Q: The target is a bacterial thioesterase, with this sequence: MDAFGHINNTVYFRYFENIRMAYFEKTSVNEHKNATQIGPILASTQCQFRAPLTYPDHIHIGTRIKELENIEQGEKRFTMEYAVFSEQQDCIAAKGEGLIVYYNYNEGKSCAIPESILAAFKNL

The starting binder is this nanobody: QVQLQESGGGLVQAGGSLRLSCAASGNISGIFFMGWYRQAPGKEREFVAGILLGSEYYADSVKGRFTISRDNAKNTVYLQMNSLKPEDTAVYYCAAVLSSKEAAYWGQGTQVTVSS

The predicted pose of the binder on its target:
């Protein structure tokens, strides 16, 4: 809680990171990166704070890849959407985005999303 | 602007199963959240399960017994309710929240009655 009895605004970015990591685990992104040194980098992120969160509440954090059906083989980038839902208020309390760029750590440059990873995203 | 139509409620014996459906129509492109709430006689409406963007959530009282799912082609969410108990007896309401709207849309509700 900050000095006004609300959660600190930076906490939302921790929520987004946590759900993003879970998404990447579920789609084998982390395993693939460990094997190949090809993996995602967060290039930018933002959050729009729509309603304050206060105790007590049950909150839910959701994510998806924006316009996933439009992402083709060869693409290097995708945007993840995030939302924070407040049960207490029955509303979207915050929403955000994160731009993800795929990166080859051995070559030191951006690269295409691996075909197996893009398939895993579309099958989820 | 969004209409929600629930179906699939009814009477079932304890231990049984039911599948609820909620079809959304109207201006549905901005829906971030769809989910189920329930209200038993003399109690407050409570969250049951929901899908927020691509992520599923469940109330503690239904985890492991209820499964929420979505058919995007039909703009429909489902609640598969297994191992039903008498305390699951309630009117079940579908809810949707748009990214641009502060208040939820609600369906009319469907009665679920679990006899012992």
């Amino acid at each position: 809680m900050d000095a006004f009895g609300h959660i600190n605004n930076t906490v939302y970015f921790r929520y987004f990171e946590n759900i993003r990591m879970a998404y990447f685990e579920k789609t084998s992104v982390n395993e693939h990166k460990n094997a190949t040194q090809i993996g995602p980098i967060l290039a930018s992120t933002q959050c729009q704070f729509r309603a304050p969160l206060t105790y007590p509440d049950h909150i839910h954090i959701g994510t998806r890849i924006k316009e996933l059906e439009n992402i083709e083989q060869g693409e290097k980038r995708f945007t993840m959407e995030y939302a924070v839902f407040s049960e207490q208020q029955d509303c979207i309390a915050a929403k955000g985005e994160g731009l993800i760029v795929y990166y080859n750590y051995n070559e030191g440059k951006s690269c295409a999303i691996p075909e197996s990873i893009l398939a895993a995203f579309k099958n989820l | 602007q969004v209409q929600l139509q629930e179906s699939g409620g009814g009477l079932v014996q304890a231990g049984g199963s039911l599948r609820l459906s909620c079809a959304a129509s109207g201006n549905i492109s901005g829906i971030f959240f769809m989910g189920w709430y329930r209200q038993a006689p003399g109690k407050e409406r409570e969250f049951v399960a929901g899908i927020l963007l691509g992520s599923e959530y469940y109330a503690d009282s239904v985890k492991g017994r209820f499964t929420i799912s979505r058919d995007n082609a039909k703009n429909t969410v489902y609640l598969q309710m297994n191992s039903l108990k008498p305390e699951d007896t309630a009117v079940y309401y579908c809810a949707a929240v748009l990214s641009s709207k502060e208040a939820a849309y609600w369906g009319q509700g469907t009665q679920v009655t679990v006899s012992s």

Where do they meet?

A: Mainly on the target's strands, around His60 to Arg64, Glu81 to Phe85 and Asp90 to Lys95. The binder's CDR2 lies across them, and its CDR3 reaches the target's loop residue Arg50. All structures and binding effects here are computed, not measured. Numbering is sequential along each chain, and each round mutates the parent sequence, the best binder so far.

Q: Binder Ser55 hydrogen-bonds to the backbone of target Thr63. If we mutate serine 55 to asparagine, do we lose affinity?

A: No, we are predicted to gain it, and the mutation is carried forward. Asparagine keeps the bond and also rests against target Gly62, probably fitting the strand more closely.

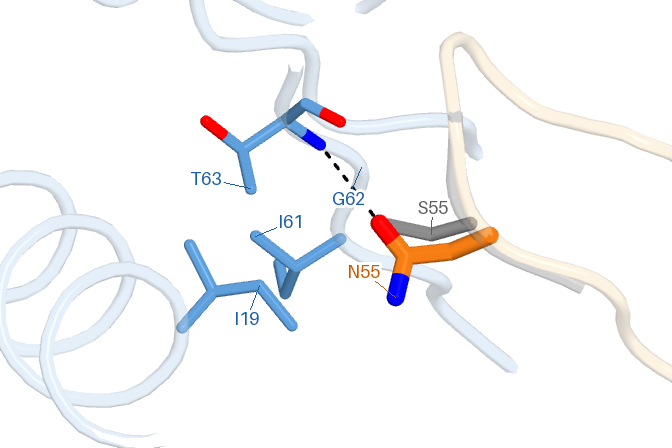
Serine 55 to asparagine near target Gly62 and Thr63, with the old side chain gray, the new one orange and target residues blue. In every panel, a dashed line is a polar contact in that particular model; a bond that most other predictions lack is treated as absent in the text.

Q: Binder Glu102 has no steady contact. How does glutamate 102 to leucine change affinity?

A: The prediction leaves it about unchanged, so the parent stays. Leucine meets target Arg50 and Cys91, and binder Lys101 gains a backbone bond to Arg50, without evident benefit.

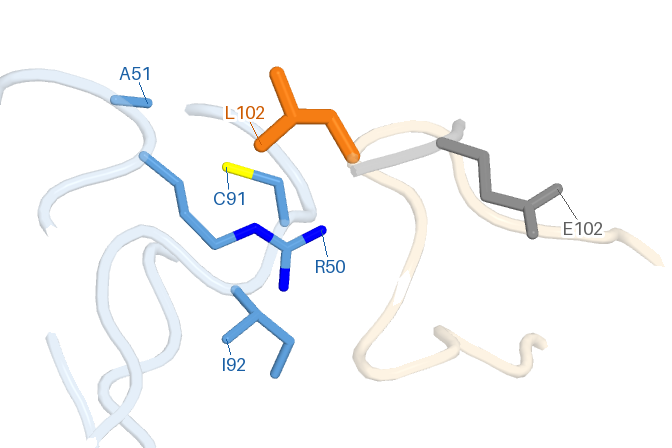
Glutamate 102 to leucine near target Arg50 and Cys91.

Q: Binder Leu98 has no steady contact, and Lys101 grazes target Arg50. Say whether leucine 98 to valine with lysine 101 to leucine hurts or helps binding.

A: The pair is predicted to hurt and is dropped. Val98 only brushes target Ile92, and Leu101 makes no lasting contact. Binder Ser99 loses its backbone bond to Arg50, which may explain the decline.

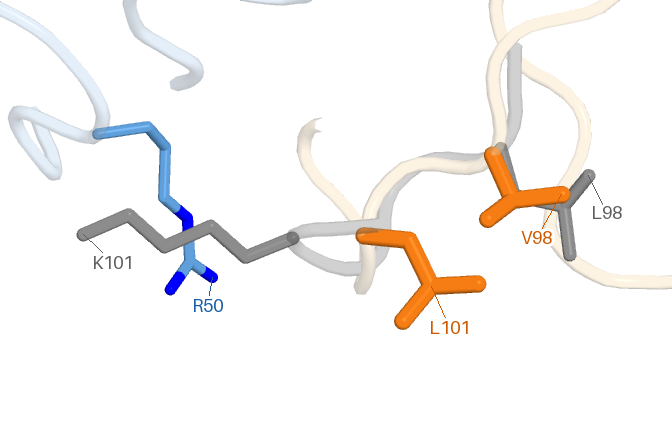
Leucine 98 to valine and lysine 101 to leucine, with target Arg50.

Q: Binder Leu53 lies across target Gly62 to Arg64 and Glu81 to Ala83. Is leucine 53 to methionine expected to increase affinity?

A: No; a decrease is expected, so leucine stays. Methionine touches the same residues, so its contacts don't explain the loss. Its greater flexibility may make it costlier to hold in place.

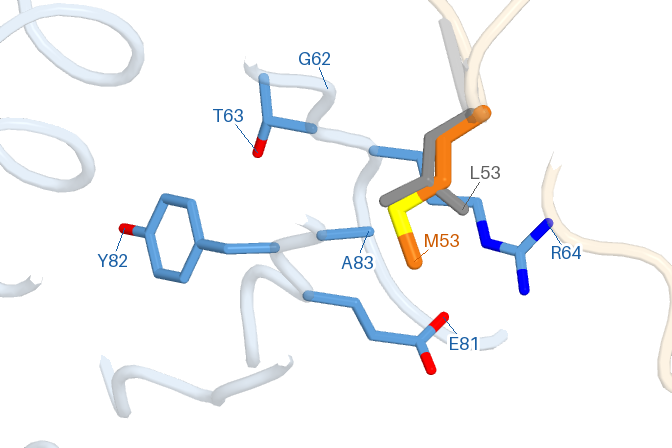
Leucine 53 to methionine near target Gly62 to Arg64 and Glu81 to Ala83.

Q: Besides Leu53's contacts, binder Phe33 touches target Phe85, and Gly54 bonds backbone to backbone with target Thr63. If we mutate phenylalanine 33 to leucine, leucine 53 to phenylalanine and glycine 54 to phenylalanine, do we lose affinity?

A: Yes, predicted affinity falls, and the parent stays. Positions 33 and 53 keep their partners, but Phe54 leans on target Arg64 and loses the backbone bond. Adjacent rings may crowd the strand, though no mutation can be singled out.

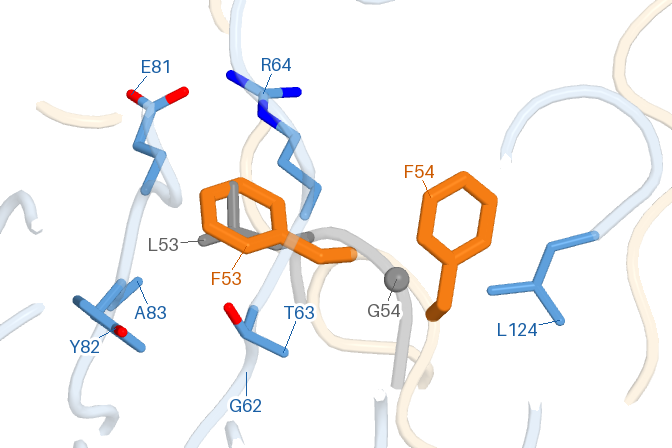
Leucine 53 and glycine 54, each to phenylalanine, near target Thr63 and Arg64.

Q: Binder Leu52 covers target His60 to Gly62, Ala83 and Phe85, while Ser100's backbone bonds to target Arg50. How does leucine 52 to serine with serine 100 to aspartate change affinity?

A: It probably lowers it sharply, so neither is kept. Ser52 bonds to the backbone of target Thr63, Asp100 has no steady partner, and the binder shifts, breaking its Tyr37 bond to target Asp90. Losing a central hydrophobic anchor is a plausible cause, though aspartate may contribute.

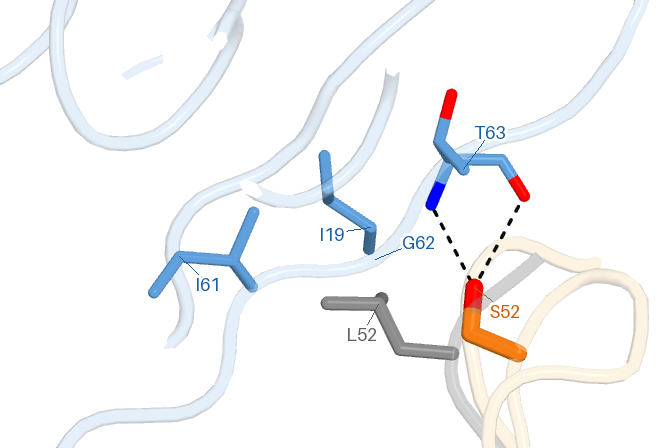
Leucine 52 to serine near target Ile61 to Thr63, with the old binder laid onto the new pose.

Q: Binder Tyr57 touches target His60 and Ile61, bonding to the latter's backbone, and Val97 touches target Ile92. Say whether tyrosine 57 to phenylalanine with valine 97 to leucine hurts or helps.

A: It helps in the prediction, and both join the parent. Phe57 contacts target His60 and Phe85, while Leu97 spans Phe85, Cys91 and Ile92. Better burial of Phe85 seems to outweigh losing the hydrogen bond and a salt bridge from binder Arg45 to target Asp90.

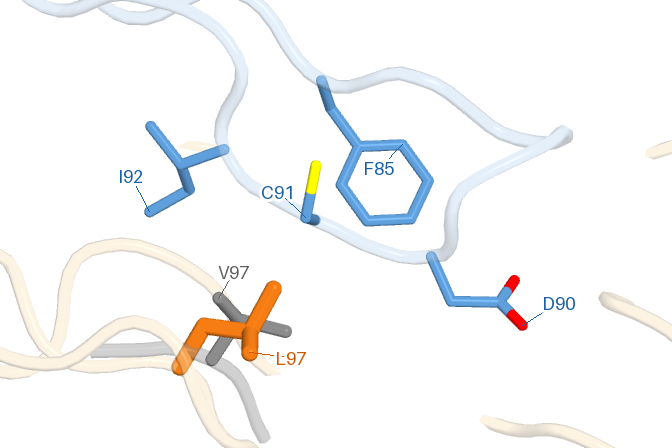
Valine 97 to leucine near target Phe85, Cys91 and Ile92.

Q: Binder Gly54 has its backbone bond, while Glu102 and Ala104 lack steady contacts. Are glycine 54 to isoleucine, glutamate 102 to leucine and alanine 104 to proline together expected to increase affinity?

A: Yes, an increase is expected, and all are carried forward. Ile54 keeps the bond and reaches target Tyr23 and Leu124. Leu102 meets target Arg50 and Cys91, and Pro104 skims Asp90. Ile54's hydrophobic contacts are an appealing explanation, since Leu102 alone was neutral earlier, but its effect is not isolated.

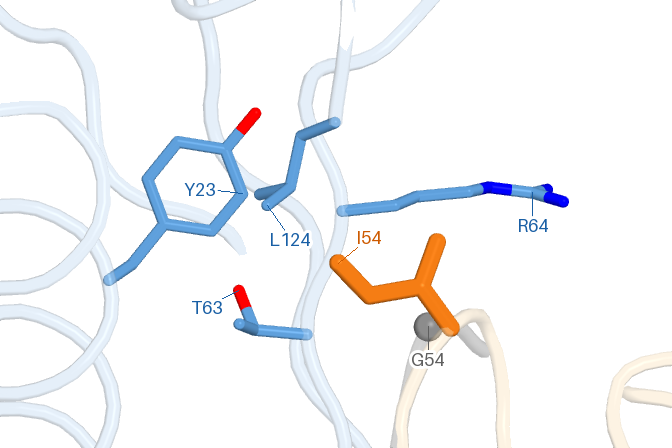
Glycine 54 to isoleucine near target Tyr23, Thr63 and Leu124.

Q: Binder Leu97 spans target Phe85, Cys91 and Ile92. If we mutate leucine 97 to proline, do we lose affinity?

A: Yes, modelled affinity falls, so leucine stays. Proline reaches only Phe85, and binder Phe32 and Leu52 also lose Ile92. The compact ring probably underfills this patch and may distort the loop.

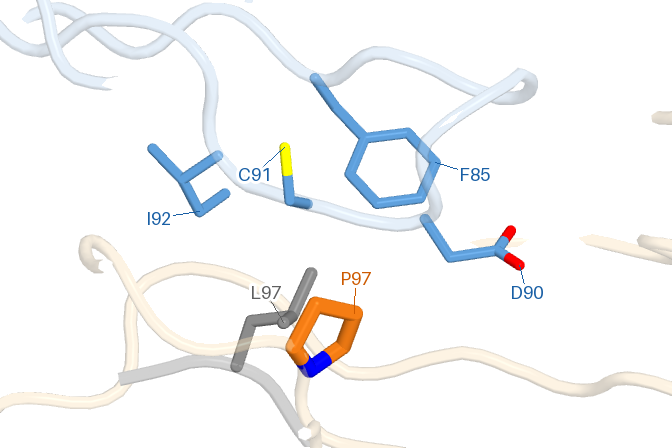
Leucine 97 to proline near target Phe85, Cys91 and Ile92.

Q: Binder Leu52 now touches target Ile61, Gly62, Ala83 to Phe85 and Ile92, and Ile54 touches Tyr23 and Leu124. How does leucine 52 to isoleucine with isoleucine 54 to leucine change affinity?

A: It probably lowers it, and the swap is dropped. Ile52 retains only Gly62, Ala83 and Phe85. Leu54 keeps the backbone bond but trades its hydrophobic partners for target Arg64. Composition is unchanged, so branching appears to matter at one or both positions.

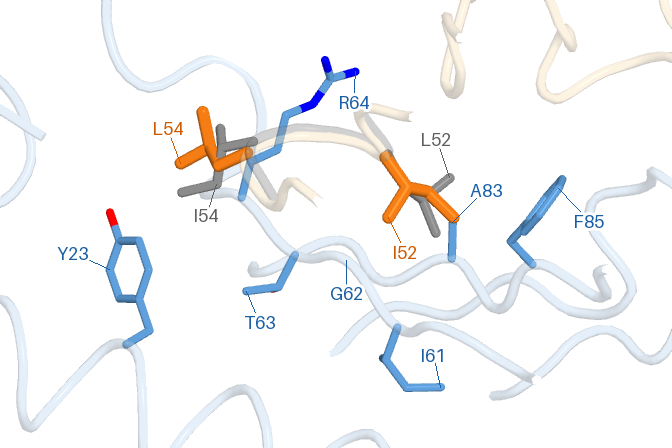
Leucine 52 to isoleucine and isoleucine 54 to leucine, with target Tyr23, Arg64, Ala83 and Phe85.

Q: Binder Phe32 rests on target Ala83 and Ile92. Say whether phenylalanine 32 to glutamine hurts or helps.

A: Neither, by the prediction, so the parent stays. Glutamine only grazes target Arg64, Glu81, Ile92 and Lys95, suggesting that the ring is dispensable at this partly charged edge.

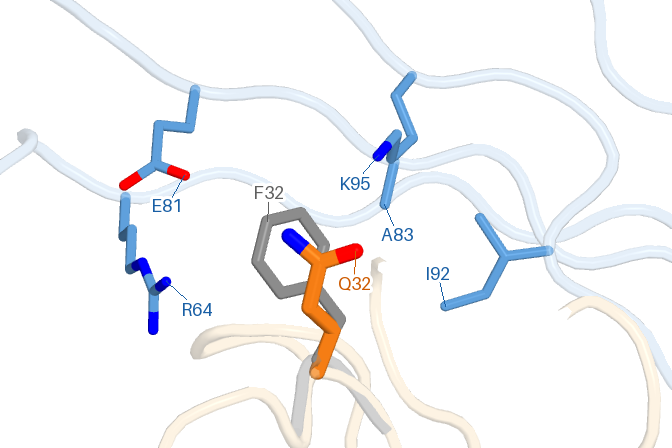
Phenylalanine 32 to glutamine near target Arg64, Glu81, Ile92 and Lys95.

Q: Binder Phe57 contacts target His60 and Phe85. Is phenylalanine 57 to tyrosine expected to increase affinity?

A: No; a decrease is expected, so phenylalanine stays. Tyrosine regains the bond to target Ile61's backbone but leaves Phe85, and binder Leu52 loses target Val84 and Ile92. The hydroxyl seems to draw the ring away from better packing.

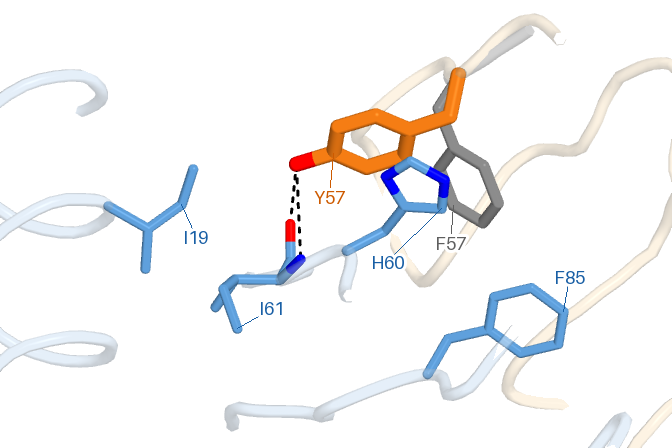
Phenylalanine 57 to tyrosine near target His60, Ile61 and Phe85.

Q: Binder Leu97 covers its hydrophobic patch, and Leu98 brushes target Arg50 and Ile92. If we mutate leucine 97 to isoleucine and leucine 98 to methionine, do we lose affinity?

A: No, predicted affinity is roughly kept, as is the parent. Both retain their partners, and Ile97 apparently fills the patch about as well as leucine.

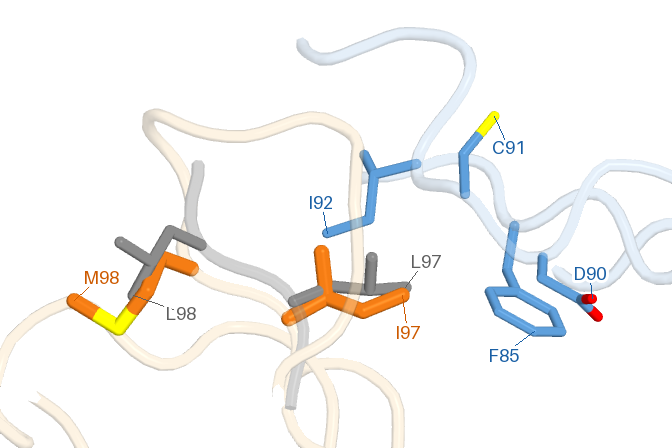
Leucine 97 to isoleucine and leucine 98 to methionine, with target Phe85, Cys91 and Ile92.

Q: Binder Leu52 and Leu53 lie across the target strands bearing Gly62 and Tyr82. How does leucine 52 to arginine with leucine 53 to tyrosine change affinity?

A: It probably lowers it greatly, and both are dropped. No reliable binding position emerges, so new contacts cannot be assigned. A charge on a hydrophobic surface, a bulky ring beside it, or both could be responsible.

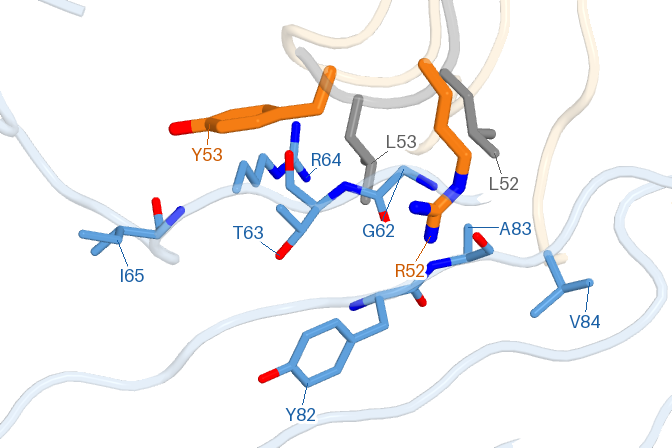
Leucine 52 to arginine and leucine 53 to tyrosine, laid onto the parent's pose near target Gly62 to Arg64 and Ala83.

Q: Binder Ser99's backbone bonds to target Arg50 and Lys95. Say whether serine 99 to glutamine hurts or helps.

A: Neither is predicted, so serine stays. Glutamine keeps the backbone bond to Arg50 and bonds to Lys95 through its side chain, perhaps an even exchange, while binder Leu102 loses Arg50.

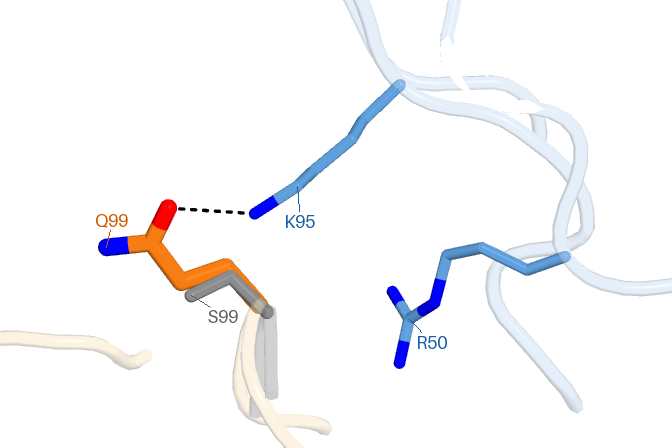
Serine 99 to glutamine near target Arg50 and Lys95.

Q: From the same Ser99, is serine 99 to alanine expected to increase affinity?

A: No; little change is expected, and the parent stays. Both backbone bonds survive, suggesting that the main chain does the work here.

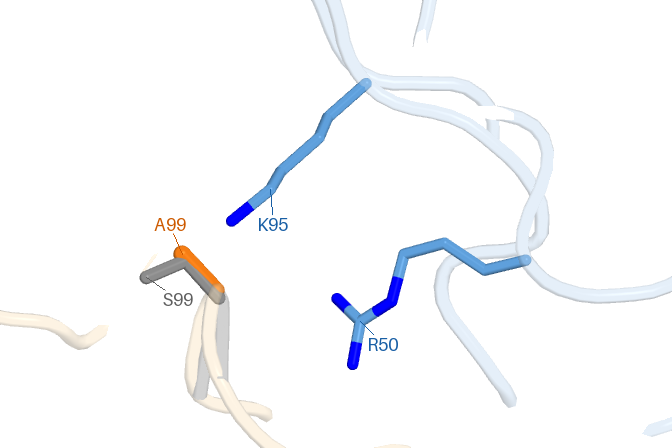
Serine 99 to alanine near target Arg50 and Lys95.

Q: Which design is best overall?

A: The one carrying Ile54, Asn55, Phe57, Leu97, Leu102 and Pro104. It is predicted to bind far better than the start, with a confidently modelled interface.

Its sequence is: QVQLQESGGGLVQAGGSLRLSCAASGNISGIFFMGWYRQAPGKEREFVAGILLINEFYADSVKGRFTISRDNAKNTVYLQMNSLKPEDTAVYYCAALLSSKLAPYWGQGTQVTVSS

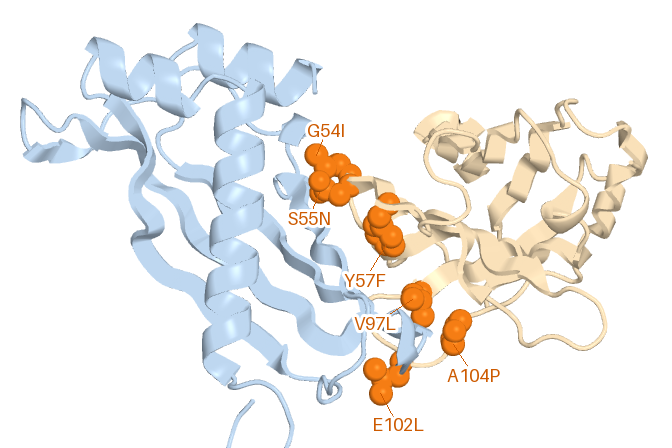
The final complex, with the target pale blue, the binder pale orange and side chains differing from the start as orange spheres.

Q: What does this target want from a binder?

A: The predictions favor closely fitted hydrophobic side chains over its strands: leucines at binder positions 52 and 53, phenylalanine at 57, and leucine or isoleucine at 97, against target Phe85, Cys91 and Ile92. They favor asparagine at 55 and, less certainly, isoleucine at 54, both bonding to target Thr63's backbone. Binder positions 32 and 99 are more tolerant, though the backbone bond from 99 to target Arg50 seems worth preserving.

They disfavor methionine at 53, tyrosine at 57 and proline at 97. Polar or charged residues at 52 and aromatic rings at 53 or 54 also look risky, although those appear only in combinations.